# Side-chain edits in a minibinder against the multidrug resistance operon repressor

Target, the multidrug resistance operon repressor from Actinomycetota: MAIAPRQNLDSEFDTPQASPGFLLWYTTNRWQASQRAALRPFGLTHVQFVALASLVWLKNKRVINQRDLASFASIDPMMTSQVLRSLEAKNLIVRSQDPLDKRAWLLSATEAGTELANQAIVAVERCDEEFFSRLIDVEAFVEQLKALSAIEEA

Starting binder: HRPPTPAEAEREFDYLQQALGAFVQELRDEADMELYEGKGRGPAEIEADFERLAAEARRGWAEGYQRFLQ

Folding the sequences together gives this model.
């Protein structure tokens, strides 16, 4: 009788497909790739789209500076700065002086930026619909994602 | 200003490494977009610019972490 040495990863899972951590990593990578592909015809990275769409969403609800945008979109401050420079270079956003605080700059989407965001969101939402179409209960999935992300409800 | 504890330093390092990775991926995505469009600069120029910007980002993150430690 021969004793077989270990030849593989010593895991409690028989396959990678049984590991929640692997599945999360794999699924996130696939989702990111499909979002990048869906946004490519619009000339936007995914983070650029999120920032631009957030500005359009918030336009009539409140005054938006860079810190407000970063907080709303949960984007790192340095990333926010880079993304805003890219969007500004593409003439999709502008900065204007806050009439109530001359040292502050307010962000807004241009007409072109608003139009692009409205066109791109159709592609993004179609991409999401296709990607998540395999789920039986999307609402339950959303609730579990909220639990995992530790999103503060305050 | 007091220096961080070892635990605080470790948490900040991990956070900054994650943020750096995301930032470098954004730079990669922007370069890939320009390559896809096929306008303006040639591929070698686009790749060189990405490498330069990524290197600058790594230095900026390293400097920010050193400031946090002080």
């Amino acid at each position: 009788m021969a004793i077989a040495p270990r030849q593989n990863l010593d895991s409690e899972f028989d396959t990678p497909q049984a590991s929640p951590g692997f599945l999360l990593w794999y699924t996130t990578n696939r989702w990111q790739a499909s979002q990048r592909a869906a946004l490519r015809p619009f000339g936007l990275t995914h983070v650029q789209f999120v920032a631009l769409a957030s500005l359009v969403w918030l336009k009539n609800k409140r005054v938006i500076n860079q810190r407000d945008l970063a907080s709303f979109a949960s984007i790192d401050p340095m990333m926010t700065s880079q993304v805003l420079r890219s969007l500004e270079a593409k003439n999709l956003i502008v900065r204007s002086q806050d009439p109530l605080d001359k040292r502050a700059w307010l962000l807004s989407a241009t007409e072109a930026g608003t139009e692009l965001a409205n066109q791109a969101i159709v592609a993004v939402e179609r991409c999401d619909e296709e990607f998540f179409s395999r789920l039986i209960d999307v609402e339950a999935f959303v609730e579990q994602l909220k639990a995992l992300s530790a999103i503060e409800e305050a | 200003h007091r220096p961080p504890t070892p635990a605080e330093a470790e948490r900040e390092f991990d956070y900054l490494q994650q943020a750096l990775g995301a930032f470098v991926q954004e730079l990669r995505d922007e370069a890939d977009m320009e390559l896809y469009e096929g306008k303006g600069r040639g591929p070698a120029e686009i790749e060189a610019d990405f490498e330069r910007l990524a290197a600058e980002a790594r230095r900026g993150w390293a400097e920010g972490y050193q400031r946090f430690l002080q």

All structures and effects on binding described here were computed, and none was measured in an experiment.

## The first helix and the target's loops

The first mutant carried Y36F+E37K. On the binder's first helix, Y36 rested against target R40, while E37 only grazed target G43. Predicted affinity decreased, so the starting design remained the parent, the best design so far. The mutant had no reliable binding mode, and the effects of the lost hydroxyl and the reversed charge could not be separated.

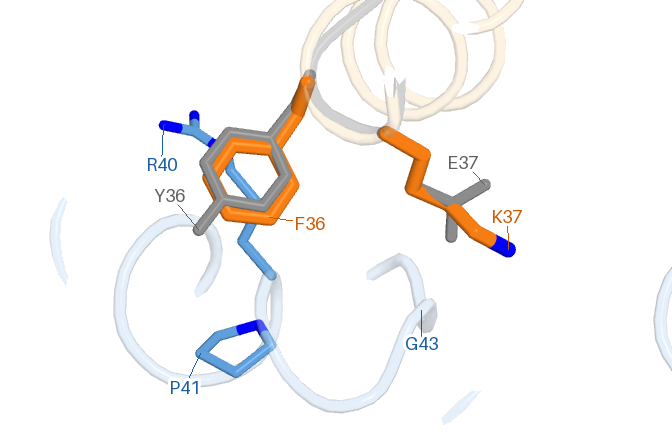
Y36F+E37K near target R40, P41 and G43, with old side chains gray, new ones orange and target residues blue. In every panel, a dashed line is a polar contact in that particular model; the text counts only contacts that most of the models share.

Y36G removed the side chain that lay on target R40. This was predicted to be harmful, and the binder's placement became uncertain. Glycine offers no surface to an arginine and tends to destabilize helices, either of which could explain the loss.

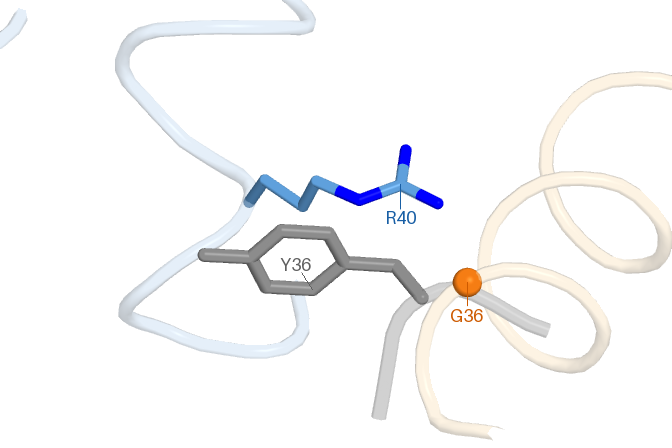
Y36G beside target R40.

Earlier in the helix, Y15I replaced a tyrosine that just brushed target D76. Predicted affinity decreased, and no dependable complex emerged. So faint a contact did not explain the result.

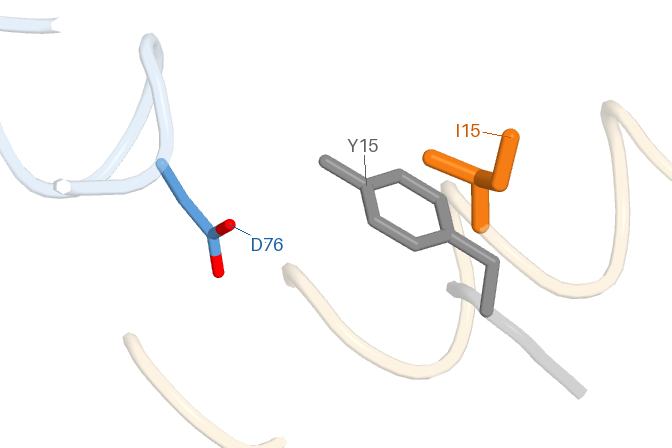
Y15I beside target D76.

M33L changed a methionine that lay against target R40 and the loop residues G43 and L44. Predicted affinity increased, and this mutant became the parent. L33 kept those contacts and also reached target T45, while binder E26 gained a hydrogen bond to target Q48. Leucine is shorter and less flexible than methionine, and it probably fitted the loop more snugly.

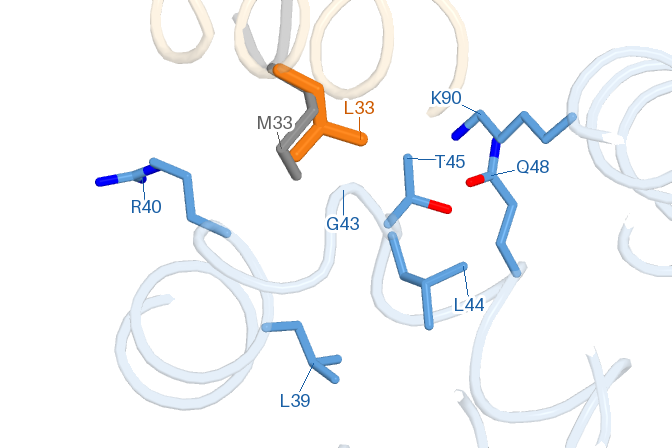
M33L among target L39, R40, G43, L44, T45, Q48 and K90.

L33I exchanged that leucine, in contact with target R40, G43, L44 and T45, for its isomer. Predicted affinity decreased sharply, and the binder could not be placed with confidence. The two residues are similarly hydrophobic, so shape was the likely cause: isoleucine branches closer to the backbone.

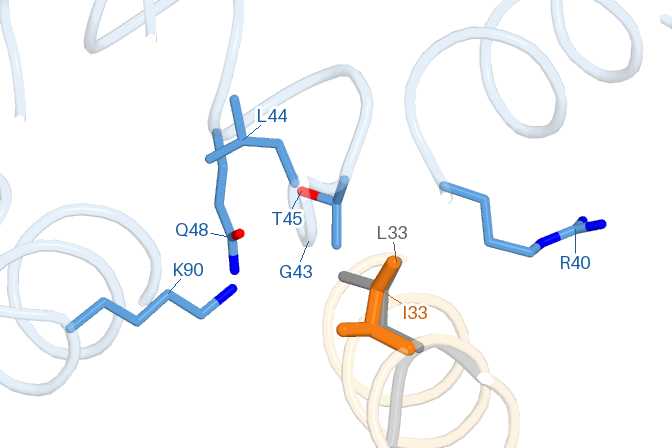
L33I laid onto the parent's pose, with target R40, G43, L44 and T45.

## Aromatic and acidic contacts across the binding face

On the second helix, W61E put a carboxylate in place of a tryptophan that leaned on target M78. The edit was predicted to be very harmful and left no well-defined complex. A charged group was presumably a poor partner for methionine, whose nonpolar side chain pairs well with aromatic rings.

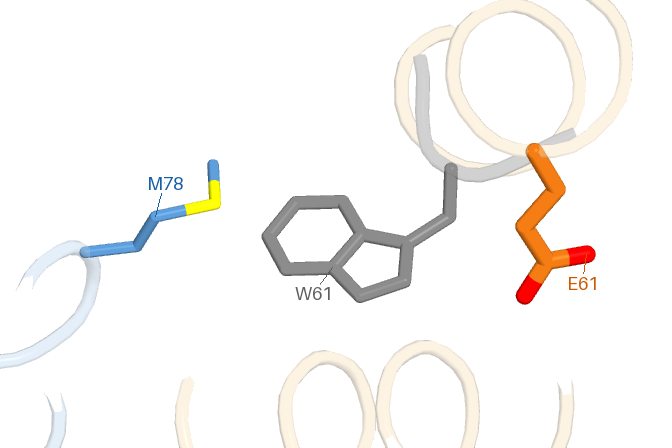
W61E laid onto the parent's pose, beside target M78.

F23L+E30N altered two kinds of contact. F23 sat against target M78, M79 and Q82, while E30 made a hydrogen bond to target Q48 and a salt bridge to target K90. A large decrease in predicted affinity followed, with no trustworthy structure. Leucine lacks the ring, and asparagine lacks glutamate's charge and reach, so either edit or both could have been responsible.

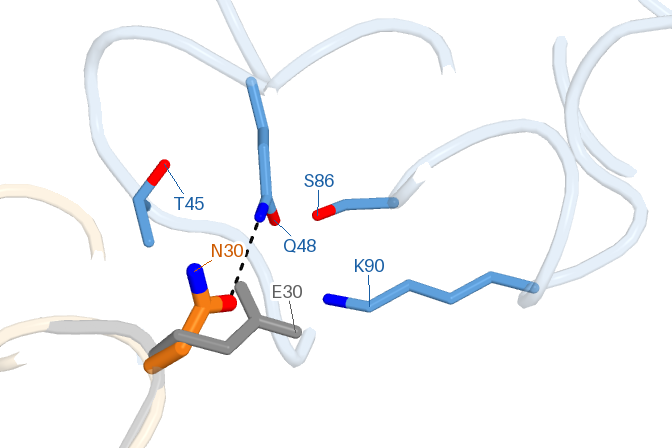
E30N near target T45, Q48, S86 and K90.

D29L replaced an aspartate that touched target R36 and T45 and formed a salt bridge with the arginine. Predicted affinity decreased greatly. The new contacts could not be established, but leucine cannot form an ion pair, which probably contributed.

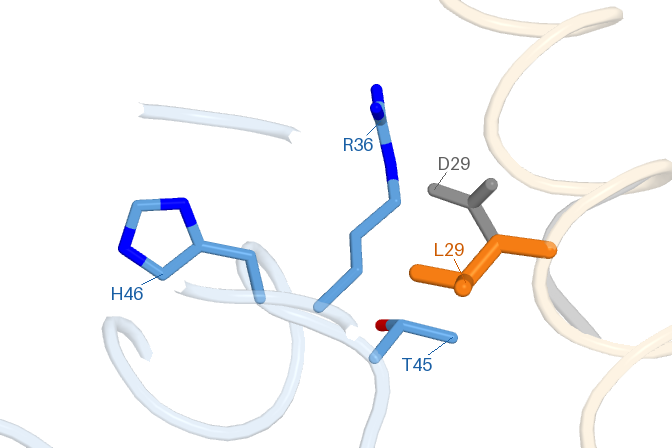
D29L laid onto the parent's pose, with target R36, T45 and H46.

E26K reversed the charge of a glutamate that was hydrogen-bonded to target T45 and Q48 and nestled against target V47, M79 and V83. It was predicted to be strongly harmful, and no convincing pose was found. Lysine's amino group donates hydrogen bonds where glutamate accepts them, a likely mismatch in such close surroundings.

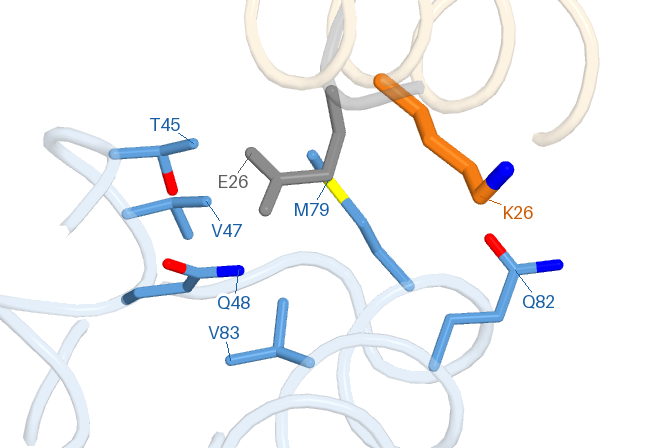
E26K among target T45, V47, Q48, M79, Q82 and V83.

D29E added one methylene group to the aspartate that adjoined target T45 and paired with target R36. Although the charge was unchanged, predicted affinity decreased steeply and the binding mode became unclear. Together with D29L, this suggested that the site needed a carboxylate at the reach of aspartate.

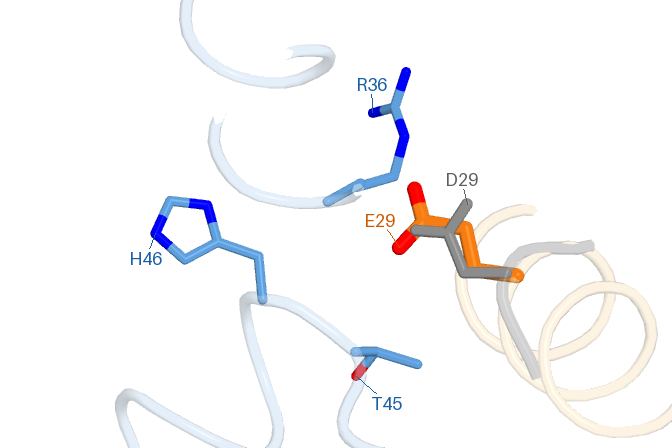
D29E near target R36, T45 and H46.

## The flanks at target R40 and M78

Y36W+W61Y exchanged the ring types of the tyrosine on target R40 and the tryptophan on target M78. The pair was predicted to be helpful, and both edits were carried forward. W36 still lay on target R40, whereas Y61 kept the contact with target M78 and added packing and a hydrogen bond with target D76. Elsewhere, binder E30 gained a hydrogen bond to target S86, and binder E26 lost its bond to target Q48. Tyrosine plausibly suited this mixed patch by offering a ring to the methionine and a hydroxyl to the aspartate.

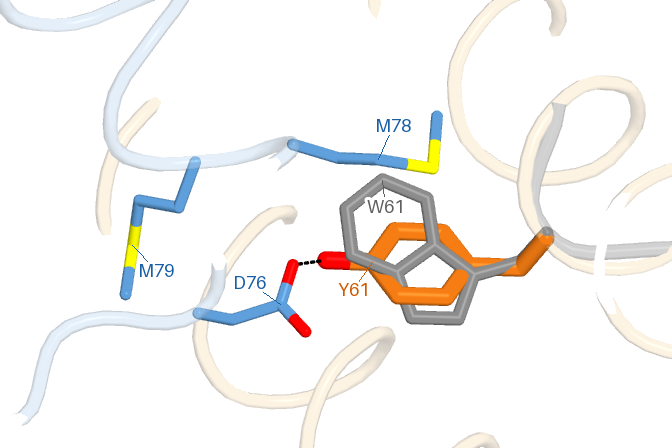
W61Y with target D76, M78 and M79, the old binder laid onto the new pose.

W36Y returned the tryptophan on target R40 to tyrosine while leaving Y61 in place. Predicted affinity was essentially unchanged, and the parent kept W36. The tyrosine met the same arginine, so either ring seemed to serve, pointing to W61Y as the source of the preceding gain.

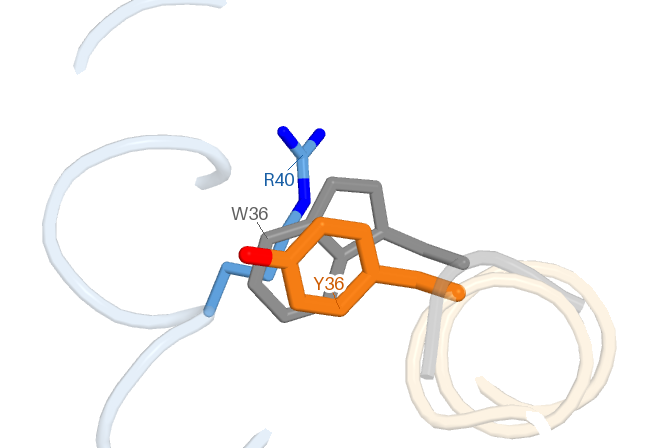
W36Y beside target R40.

## The polar center

E26Q+L33Y neutralized the glutamate that bonded to target T45 amid V47, M79 and V83, and enlarged the leucine then touching target R40, L44 and T45. The combination was predicted to be very harmful, with no reliable arrangement of the chains. The amide may have weakened hydrogen bonding, or the ring may have crowded the loop, but neither edit was tested alone.

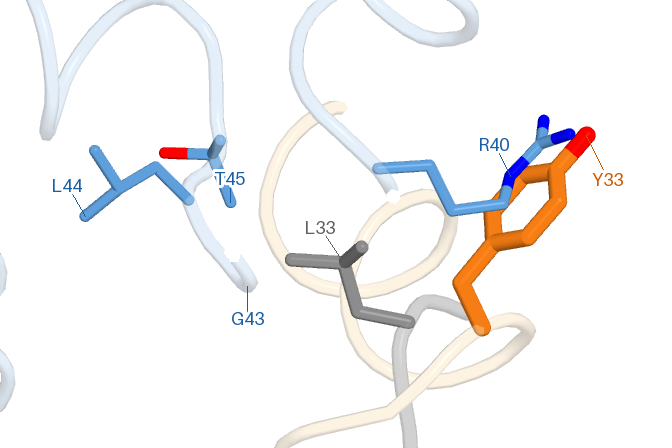
L33Y laid onto the parent's pose, with target R40, G43, L44 and T45.

L53R changed a second-helix leucine that had no consistent contact with the target. It was predicted to be harmless but brought no clear benefit, and it was not retained. Both R53 and binder E30 formed new hydrogen bonds to target Q82. Such bonds compete with bonds to water, which may be why they added little.

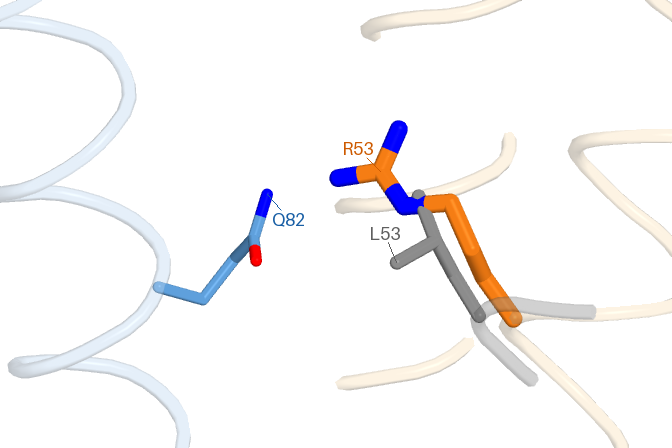
L53R beside target Q82.

E30W substituted tryptophan for a glutamate that was hydrogen-bonded to target Q48 and S86 in this parent. Predicted affinity decreased greatly. The binder shifted on the target, and W30 made only glancing contact with target T45 and Q48. The bulky ring apparently could neither replace the polar bonds nor fit in their place.

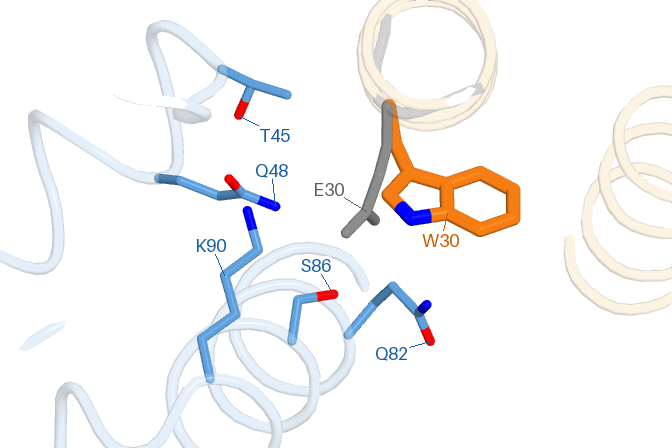
E30W near target T45, Q48, Q82, S86 and K90.

## The surface around target D76, M78 and M79

G64R added a long, positive side chain at a second-helix position that had no stable target contact. Predicted affinity increased, making this mutant the parent. R64 formed a salt bridge with target D76, the aspartate already engaged by binder Y61. Charge pairing was the likely benefit, although replacing glycine may also have steadied the helix.

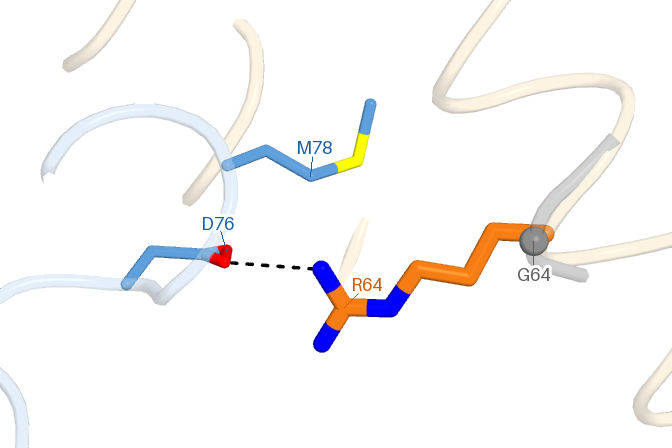
G64R near target D76 and M78.

F23H put a smaller, more polar ring where phenylalanine met target M78, M79 and Q82. Predicted affinity stayed about level, and the parent kept F23. H23 held both methionines but lost the glutamine, while binder A22 came into contact with target M79. A flat ring against the methionines may have been enough here.

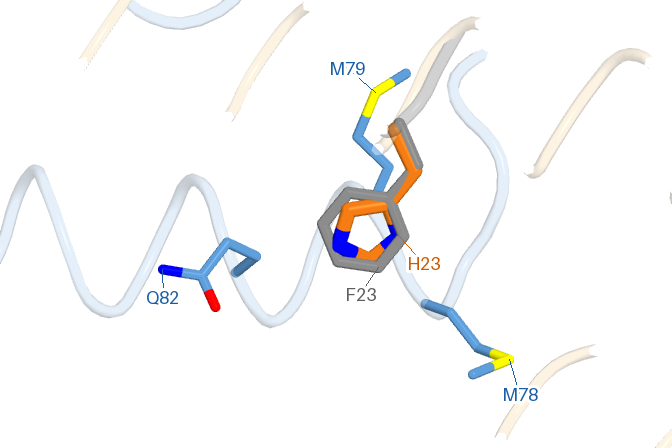
F23H near target M78, M79 and Q82.

E26R+Y61E replaced both the glutamate bonded to target T45 and Q48 and the tyrosine spanning target D76 and M78. The decrease in predicted affinity was large, and no credible complex remained. Both edits probably contributed: a positive residue at binder position 26 and a glutamate at 61 had each fared badly alone, and E61 might also have repelled target D76.

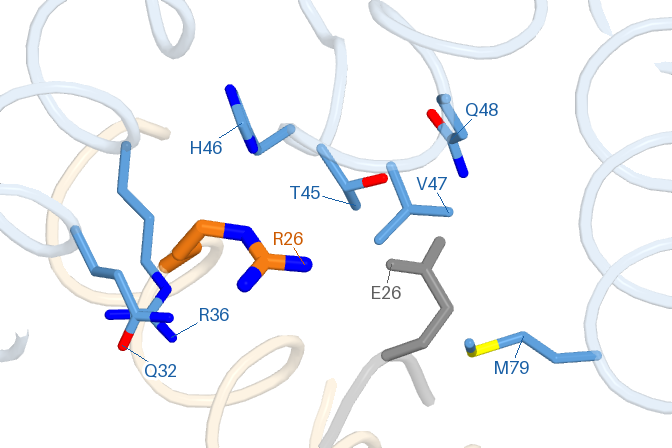
E26R laid onto the parent's pose, with target R36, T45, V47, Q48 and M79.

## The whole interface

The best design carried M33L+Y36W+W61Y+G64R. Its predicted affinity was far higher than that of the starting binder, and its interface was modelled with confidence.

Final binder: HRPPTPAEAEREFDYLQQALGAFVQELRDEADLELWEGKGRGPAEIEADFERLAAEARRGYAERYQRFLQ

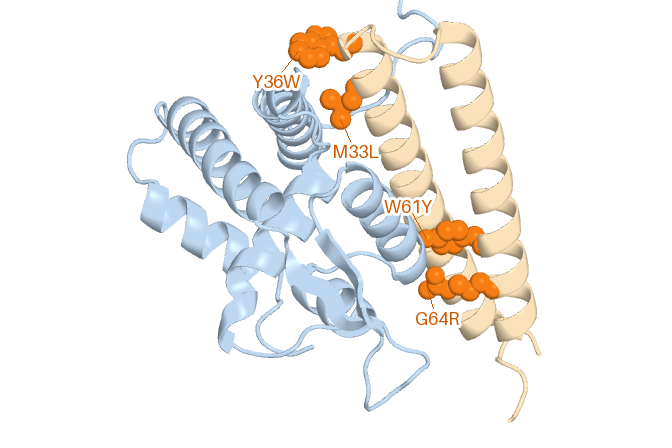
The final complex, with the target pale blue, the binder pale orange and side chains that differ from the start as orange spheres.

On the binder's first helix, the predictions favored a row of acidic side chains: E26 for target T45 and Q48, the shorter D29 for target R36, and E30 for target Q48. Next to them, leucine was the preferred residue at position 33, against the target's G43–T45 loop. The ring positions were more permissive, accepting phenylalanine or histidine at 23 against target M78 and M79, and tyrosine or tryptophan at 36 against target R40. On the second helix, the predictions favored Y61, bridging target M78 and D76, and R64, pairing with that aspartate.

The changes to avoid in the binder, by the same predictions, were a positive charge at 26, a longer or nonpolar residue at 29, a bulky ring at 30, isoleucine at 15 or 33, glycine at 36 and an acid at 61. Even the conservative D29E and L33I were predicted to be very harmful, so this target appeared to demand a match in length and shape as well as in chemistry.